User: The target is a cytoskeleton protein RodZ-like C-terminal domain-containing protein from Alphaproteobacteria.

Target sequence: MGSANANFDQEINKDINKKIILKLLDDAWIQIKGPNQDIIISKLMKKNEEFILNTYEYYFITTGNAGNVKILIENKNYGKLGKKGEVLNSFKLSEDFNNL

Starting minibinder: MSEELEEFEDEEVRNFIRQMLDYMREKGKENAEKILIEIVRRVAEGASEEELKRLIRNIKDDTIRGMLKFLILLLLERRARR

Predicted complex (target, then binder):
């Protein structure tokens, strides 16, 4: 909460070759926007579909079911994006996911 | 139905709704299709968020309920901009 945006330096210091993989545990609407609000994808993704993001960029994720989306970094499972049935609207990926 | 979609004139909203309808038809979810159409109609008629949430509360499929929740939020946001 609150101070997640102050971690800009942490993003710069991370391994810039890392990949974030969004993997669908079940069907869900997925919209991903880049830093300039350009739409990268906007579709209903099916179970087991994957999408790859670079860790050094900012992304905004919108989904109708955050519990159906799993996050993998360098093939390690970091868990679900959120709870089953939870709607996320423009959730900032990378900073918010890494901020415990 | 198409007239209600044109009223919003947001290509993002139309594309989302079309993909939702295609998905619901593929899954044989005729009840959810009717609820989606009703949501669009009632938003255009000025329905409150509470009224719209009641339409979806009994839907057990969490993927469909989540998509309809997002549709409600999206349509209300667009209505408020006008």
């Amino acid at each position: 909460m609150g101070s997640a945006n102050a971690n800009f330096d942490q993003e710069i210091n991370k391994d810039i070759n890392k990949k974030i993989i969004l993997k669908l545990l079940d069907d869900a609407w997925i919209q991903i926007k880049g830093p300039n609000q350009d739409i990268i994808i906007s579709k209903l993704m099916k179970k087991n579909e994957e999408f790859i993001l670079n860790t050094y960029e900012y992304y905004f994720i919108t989904t109708g079911n955050a519990g159906n989306v799993k996050i993998l970094i360098e093939n390690k499972n970091y868990g679900k994006l959120g709870k089953k049935g939870e709607v996320l609207n423009s959730f900032k990926l990378s900073e918010d996911f890494n901020n415990l | 139905m198409s007239e209600e979609l044109e009223e919003f004139e947001d290509e993002e909203v139309r594309n989302f709704i079309r993909q939702m309808l295609d998905y619901m038809r593929e899954k044989g979810k005729e009840n959810a299709e009717k609820i989606l159409i009703e949501i669009v109609r009632r938003v255009a008629e000025g329905a409150s968020e509470e009224e719209l949430k009641r339409l979806i509360r009994n839907i057990k499929d969490d993927t469909i309920r989540g998509m309809l929740k997002f549709l409600i939020l999206l349509l209300l946001e667009r209505r408020a901009r006008r």

Reply: Every structure and effect on binding here is a computational prediction, not a measurement.

User: What does p.Glu26Ile do to the binder?

Reply: Glu26, in the binder's helix 1, forms a salt bridge with target Lys46. The substitution is predicted to weaken binding. Isoleucine finds no lasting contact, and losing the charge pair is the likely cost.

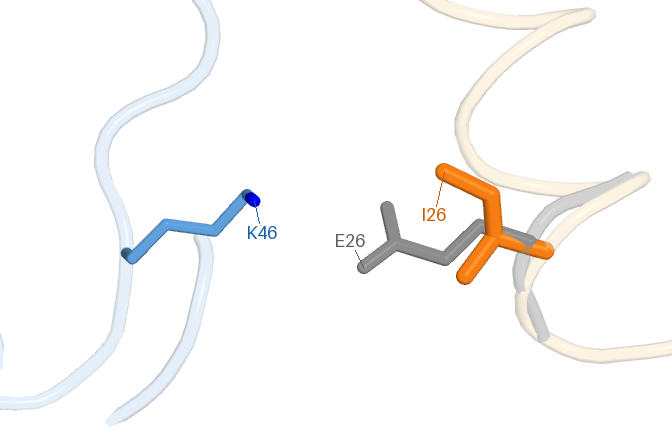
p.Glu26Ile beside target Lys46, with the old side chain gray, the new one orange and target residues blue. Each close-up shows one of several predicted models, with close polar atoms joined by dashes; the text goes by what most predictions agree on, which may be fewer bonds.

User: What about p.Phe16Leu with p.Glu26Lys?

Reply: Phe16, also in helix 1, rests against target Trp29, while Glu26 pairs with Lys46. Predicted affinity is lower. Leu16 still meets Trp29, but Lys26 has no stable partner, and binder Glu12 loses its hydrogen bond to target Gln31. The broken salt bridge may suffice to explain this, though the smaller leucine could contribute.

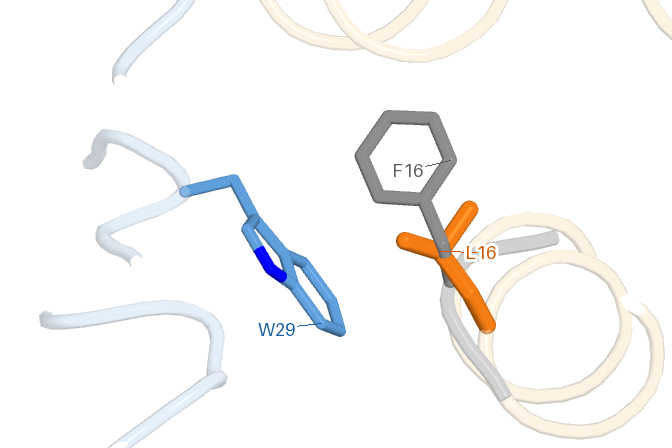
p.Phe16Leu beside target Trp29.

User: And p.Tyr23Ser with p.Lys27Tyr?

Reply: In helix 1, Tyr23 hydrogen-bonds to target Asp27 and lies against it, Leu44 and Lys46. Binder Lys27 forms a salt bridge with that same aspartate. This candidate is predicted to impair binding severely. It cannot be placed reliably, so its contacts are unknown, but removing both partners of Asp27 plausibly loosens an anchor.

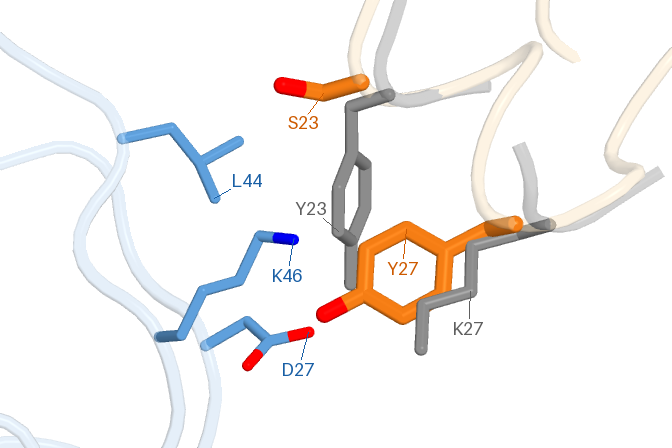
p.Tyr23Ser and p.Lys27Tyr laid onto the earlier pose, with target Asp27, Leu44 and Lys46.

User: How do p.Asp62Pro and p.Lys69Phe fare in helix 4?

Reply: Asp62's backbone hydrogen-bonds to target Asn65, and Lys69 leans on target Val87. The modelled interaction gets weaker. Phe69 keeps the Val87 contact, but Pro62 only grazes target Gly64, Asn65 and Gly85. Proline lacks a backbone amide hydrogen, which may matter, though either substitution could be responsible.

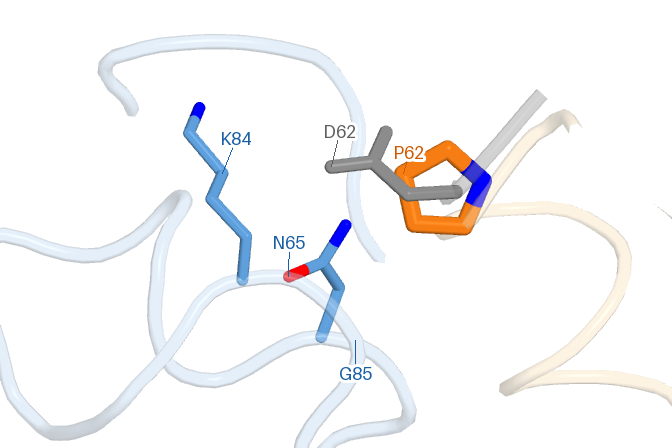
p.Asp62Pro with target Asn65, Lys84 and Gly85.

User: What happens with p.Met20Ala?

Reply: Met20, in helix 1, has no consistent contact with the target. The substitution is predicted to be helpful, and this candidate becomes the running best. Ala20 has no such contact either, so contacts don't explain the gain.

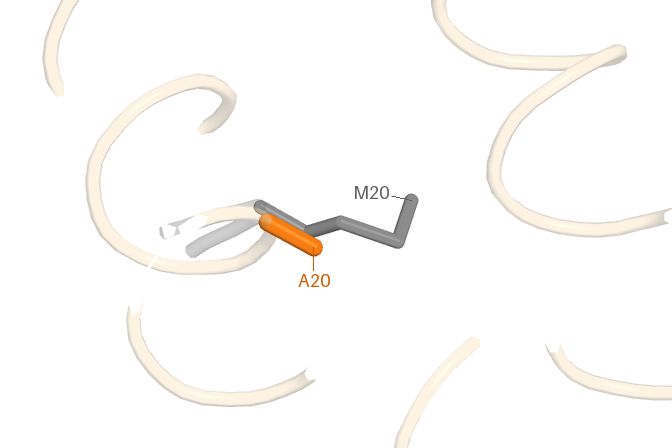
p.Met20Ala, with no target residue close enough to draw.

User: What does p.Glu12Ile do on that background?

Reply: Glu12, in helix 1, now only brushes target Gln31. With isoleucine, predicted affinity falls. Ile12 settles against target Ile39, but that hydrophobic contact apparently does not repay losing a polar group near Gln31.

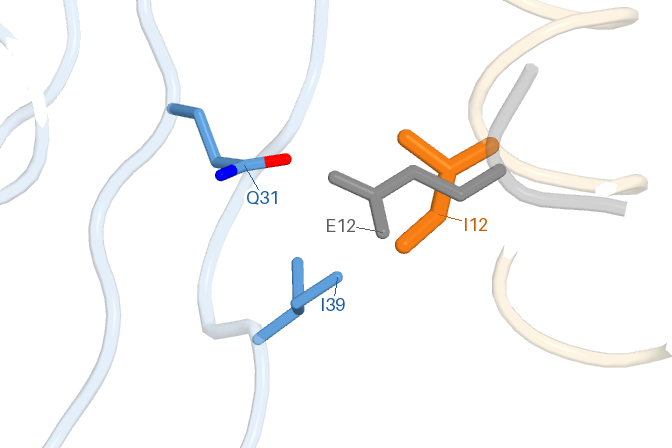
p.Glu12Ile with target Gln31 and Ile39.

User: How about p.Met67Ala with p.Phe70Tyr?

Reply: Both lie in helix 4, Met67 against target Leu44 and Phe70 against target Trp29, Thr62 and Val87. The modelled interaction gets much weaker. Ala67 merely skims target Gly64. Tyr70 keeps Trp29 and Thr62 and hydrogen-bonds to target Gln31, but leaves Val87. Lost hydrophobic packing probably outweighs the new bond, though the substitutions can't be separated.

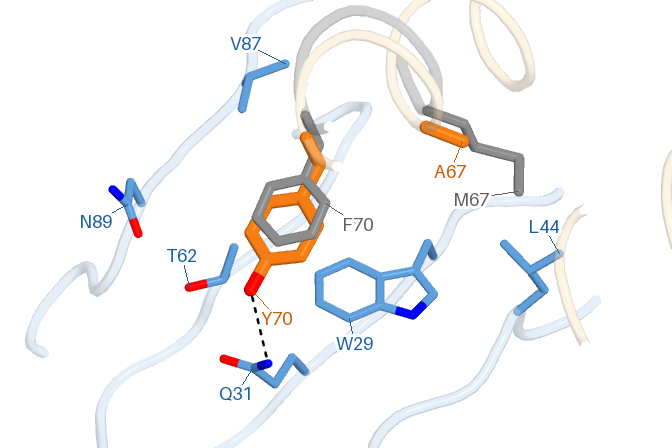
p.Met67Ala and p.Phe70Tyr with target Trp29, Gln31, Leu44, Thr62 and Val87.

User: And p.Arg14Gln with p.Thr63Glu?

Reply: Arg14, in helix 1, has no regular target partner. Thr63, in helix 4, nestles against target Asp27 and hydrogen-bonds to its backbone. Predicted affinity is far lower. Gln14 stays uninvolved, while Glu63 trades that bond for one to target Asn68. It remains against Asp27, so charge repulsion is a reasonable suspect.

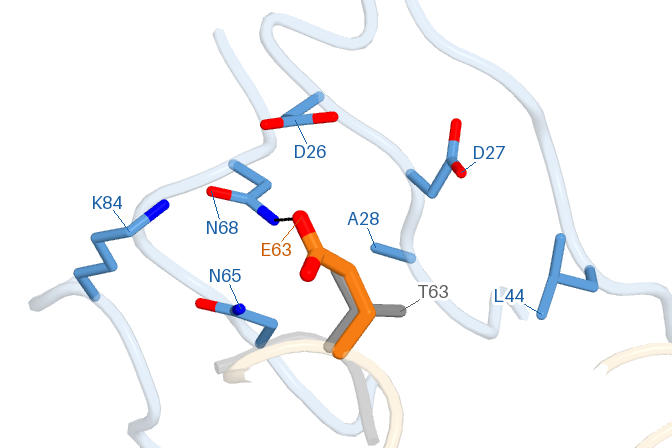
p.Thr63Glu with target Asp26, Asp27, Asn65 and Asn68.

User: What does p.Lys69Arg change?

Reply: In the running best, Lys69 touches target Val87 and hydrogen-bonds to the backbone of target Gly85. The substitution is predicted to be harmless, but offers no clear gain and is not kept. Arg69 loses the bond yet stays on Val87, suggesting that another long, basic side chain can serve.

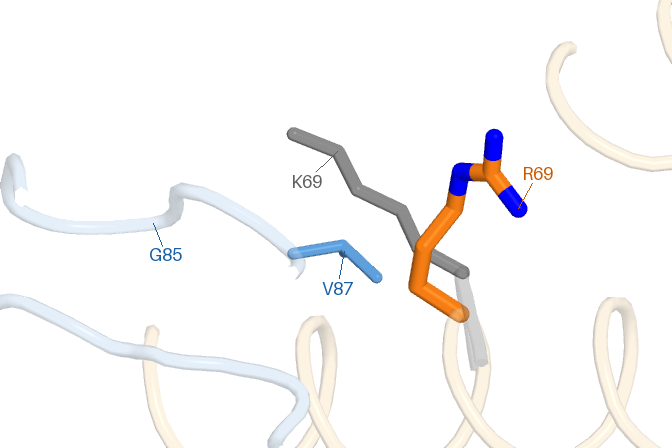
p.Lys69Arg with target Gly85 and Val87.

User: What about p.Glu12Asp with p.Gln19Arg?

Reply: Glu12 lightly touches target Gln31. Gln19, in helix 1, contacts target Trp29 and Lys43 and hydrogen-bonds to the backbone of target Ser42 and Leu44. The pair is predicted to be very harmful. Asp12 scarcely reaches target Ile39, and Arg19 keeps only Trp29. A positive charge near Lys43 may be unwelcome, but the shorter acid could also contribute.

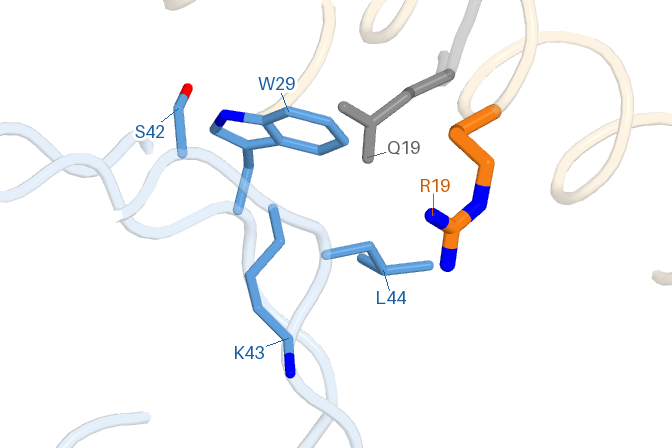
p.Gln19Arg with target Trp29, Ser42, Lys43 and Leu44.

User: How do p.Phe16Tyr and p.Leu73Gln do?

Reply: Phe16 sits on target Trp29, while Leu73, in helix 4, makes no persistent target contact. Together they are predicted to impair binding. Tyr16 stays on Trp29 and Gln73 reaches target Val87, but binder Lys69 loses its bond to Gly85. Added polarity may suit these hydrophobic neighbors poorly, though neither substitution is isolated.

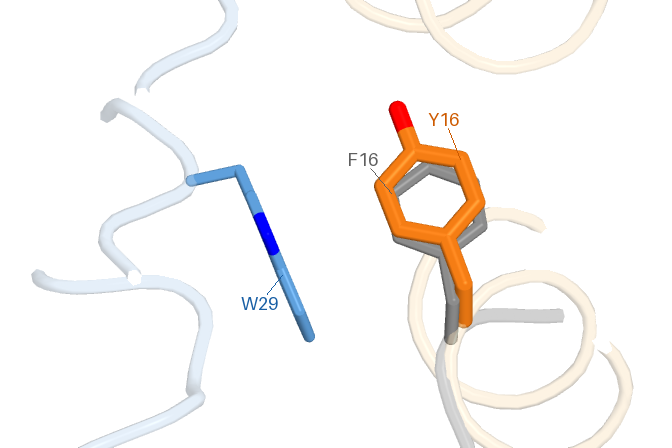
p.Phe16Tyr beside target Trp29.

User: And p.Gln19Glu with p.Leu74Ile?

Reply: Gln19 has its backbone partners, target Ser42 and Leu44, and touches Trp29 and Lys43. Leu74, in helix 4, lacks a stable target contact. The modelled interaction gets much stronger, making this candidate the running best. Glu19 keeps only Trp29, and Ile74 grazes target Gln31. Elsewhere, binder Phe8 and Glu12 now meet target Ile39, and Glu12 hydrogen-bonds to Ser42. Helix 1 may be seated better, but neither substitution alone can be credited. Since Arg19 loses the same backbone bonds, charge may matter more than they do.

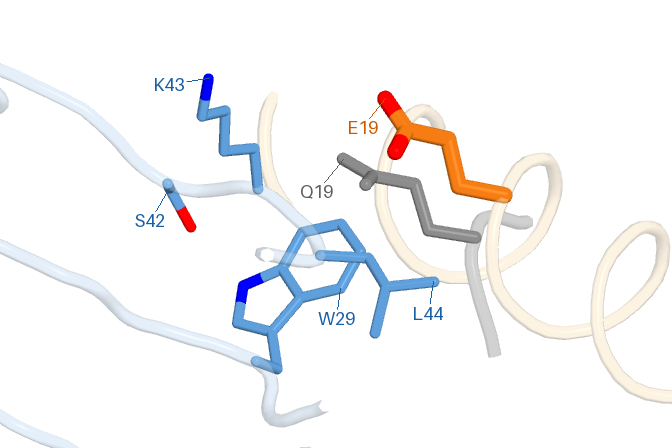
p.Gln19Glu with target Trp29, Ser42, Lys43 and Leu44.

User: What does p.Thr63Glu do by itself here?

Reply: Thr63 still rests on target Asp27 and bonds to its backbone. The substitution is predicted to weaken binding sharply. The binder shifts, Glu63 hydrogen-bonds to target Asn65, and binder Phe8 and Glu12 come off target Ile39. No second substitution is needed for the loss, which supports a poor fit for a long, acidic side chain beside Asp27.

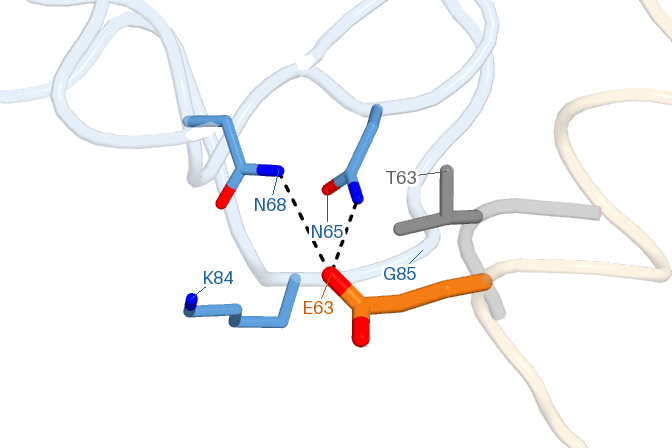
p.Thr63Glu with the old binder laid onto the new pose, near target Asn65, Asn68, Lys84 and Gly85.

User: How about p.Phe8Trp with p.Glu77Arg?

Reply: Phe8, in helix 1, lies against target Ile39, and Glu77, in helix 4, hydrogen-bonds to target Asn89. Predicted affinity drops. Trp8 finds no settled contact, while Arg77 loses the bond and brings its positive charge near target Lys33. Lost packing, repulsion or both could be responsible.

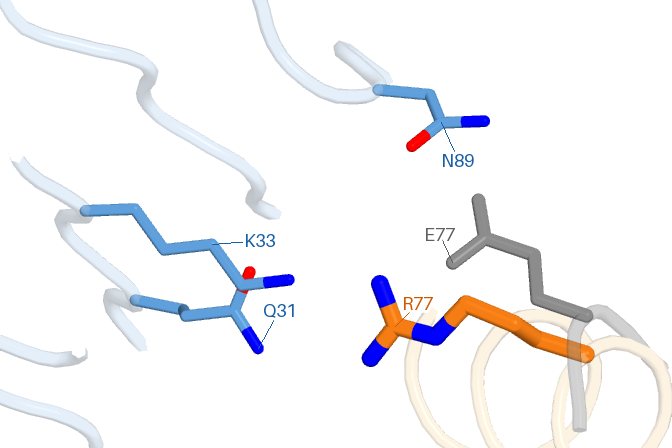
p.Glu77Arg with target Gln31, Lys33 and Asn89.

User: What happens with p.Glu12Asp and p.Phe70Leu?

Reply: Glu12 now hydrogen-bonds to target Gln31 and Ser42 and touches Ile39. Phe70 contacts target Trp29, Gln31 and Thr62. This candidate is predicted to be harmful. Asp12 loses those bonds, probably for lack of reach. Leu70 meets target Trp29, Thr62, Thr63 and Val87, but binder Asp62 and Lys69 lose their hydrogen bonds. Either shortening could contribute.

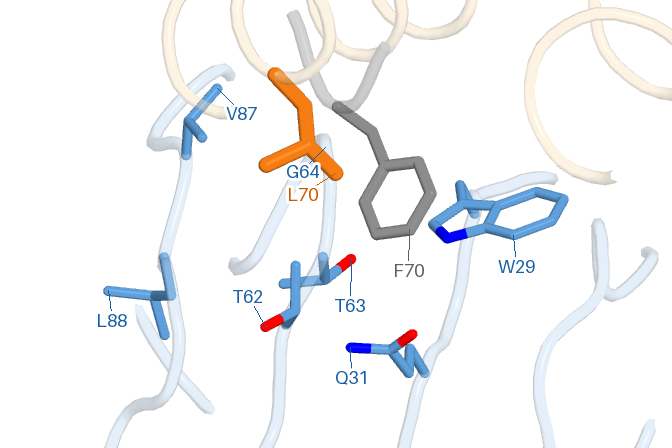
p.Phe70Leu with target Trp29, Gln31, Thr62, Thr63 and Val87.

User: And p.Glu19Asp with p.Glu77Gln?

Reply: Glu19 leans on target Trp29, and Glu77 hydrogen-bonds to target Asn89. Predicted affinity is essentially unchanged, so the running best stands. Asp19 and Gln77 preserve those contacts, suggesting that position 19 tolerates a shorter acid and position 77 needs no negative charge.

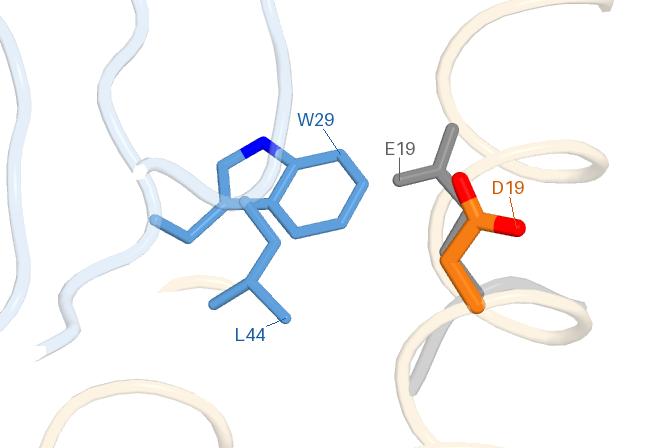
p.Glu19Asp with target Trp29 and Leu44.

User: Which design is best overall?

Reply: It carries p.Gln19Glu, p.Met20Ala and p.Leu74Ile, with a confidently modelled interface and far higher predicted affinity than the start.

Final sequence: MSEELEEFEDEEVRNFIREALDYMREKGKENAEKILIEIVRRVAEGASEEELKRLIRNIKDDTIRGMLKFLILILLERRARR

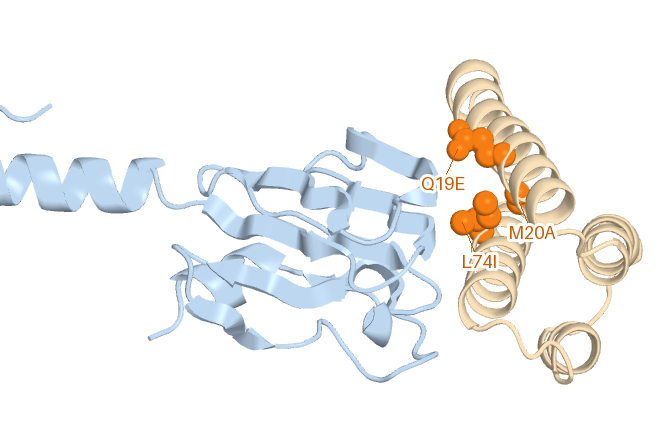
The final complex, with the target pale blue, the binder pale orange and side chains differing from the start as orange spheres.

User: What does this target want from a binder?

Reply: The predictions favor helices 1 and 4 surrounding target Trp29 with binder Phe16, Met67 and Phe70, alongside an acid at position 19. Binder Phe8 covers target Ile39, and Tyr23 meets target Asp27 and Leu44. Among polar contacts, they favor binder Glu12 reaching target Gln31 and Ser42, Asp62 engaging Asn65 and Lys84, and small, neutral Thr63 beside Asp27. Binder position 69 accepts lysine or arginine against target Val87, and position 77 glutamate or glutamine facing Asn89. Binder Glu26 and Ala20 are also favored, despite having no steady contact in the final complex.

The clearest things to avoid are glutamate at binder position 63 and isoleucine at 12 or 26. Evidence from paired substitutions also argues, less firmly, against arginine at 19 or 77, aspartate at 12, proline at 62, replacing Tyr23 and Lys27 together, and shrinking or adding polarity to the hydrophobic side chains around target Trp29.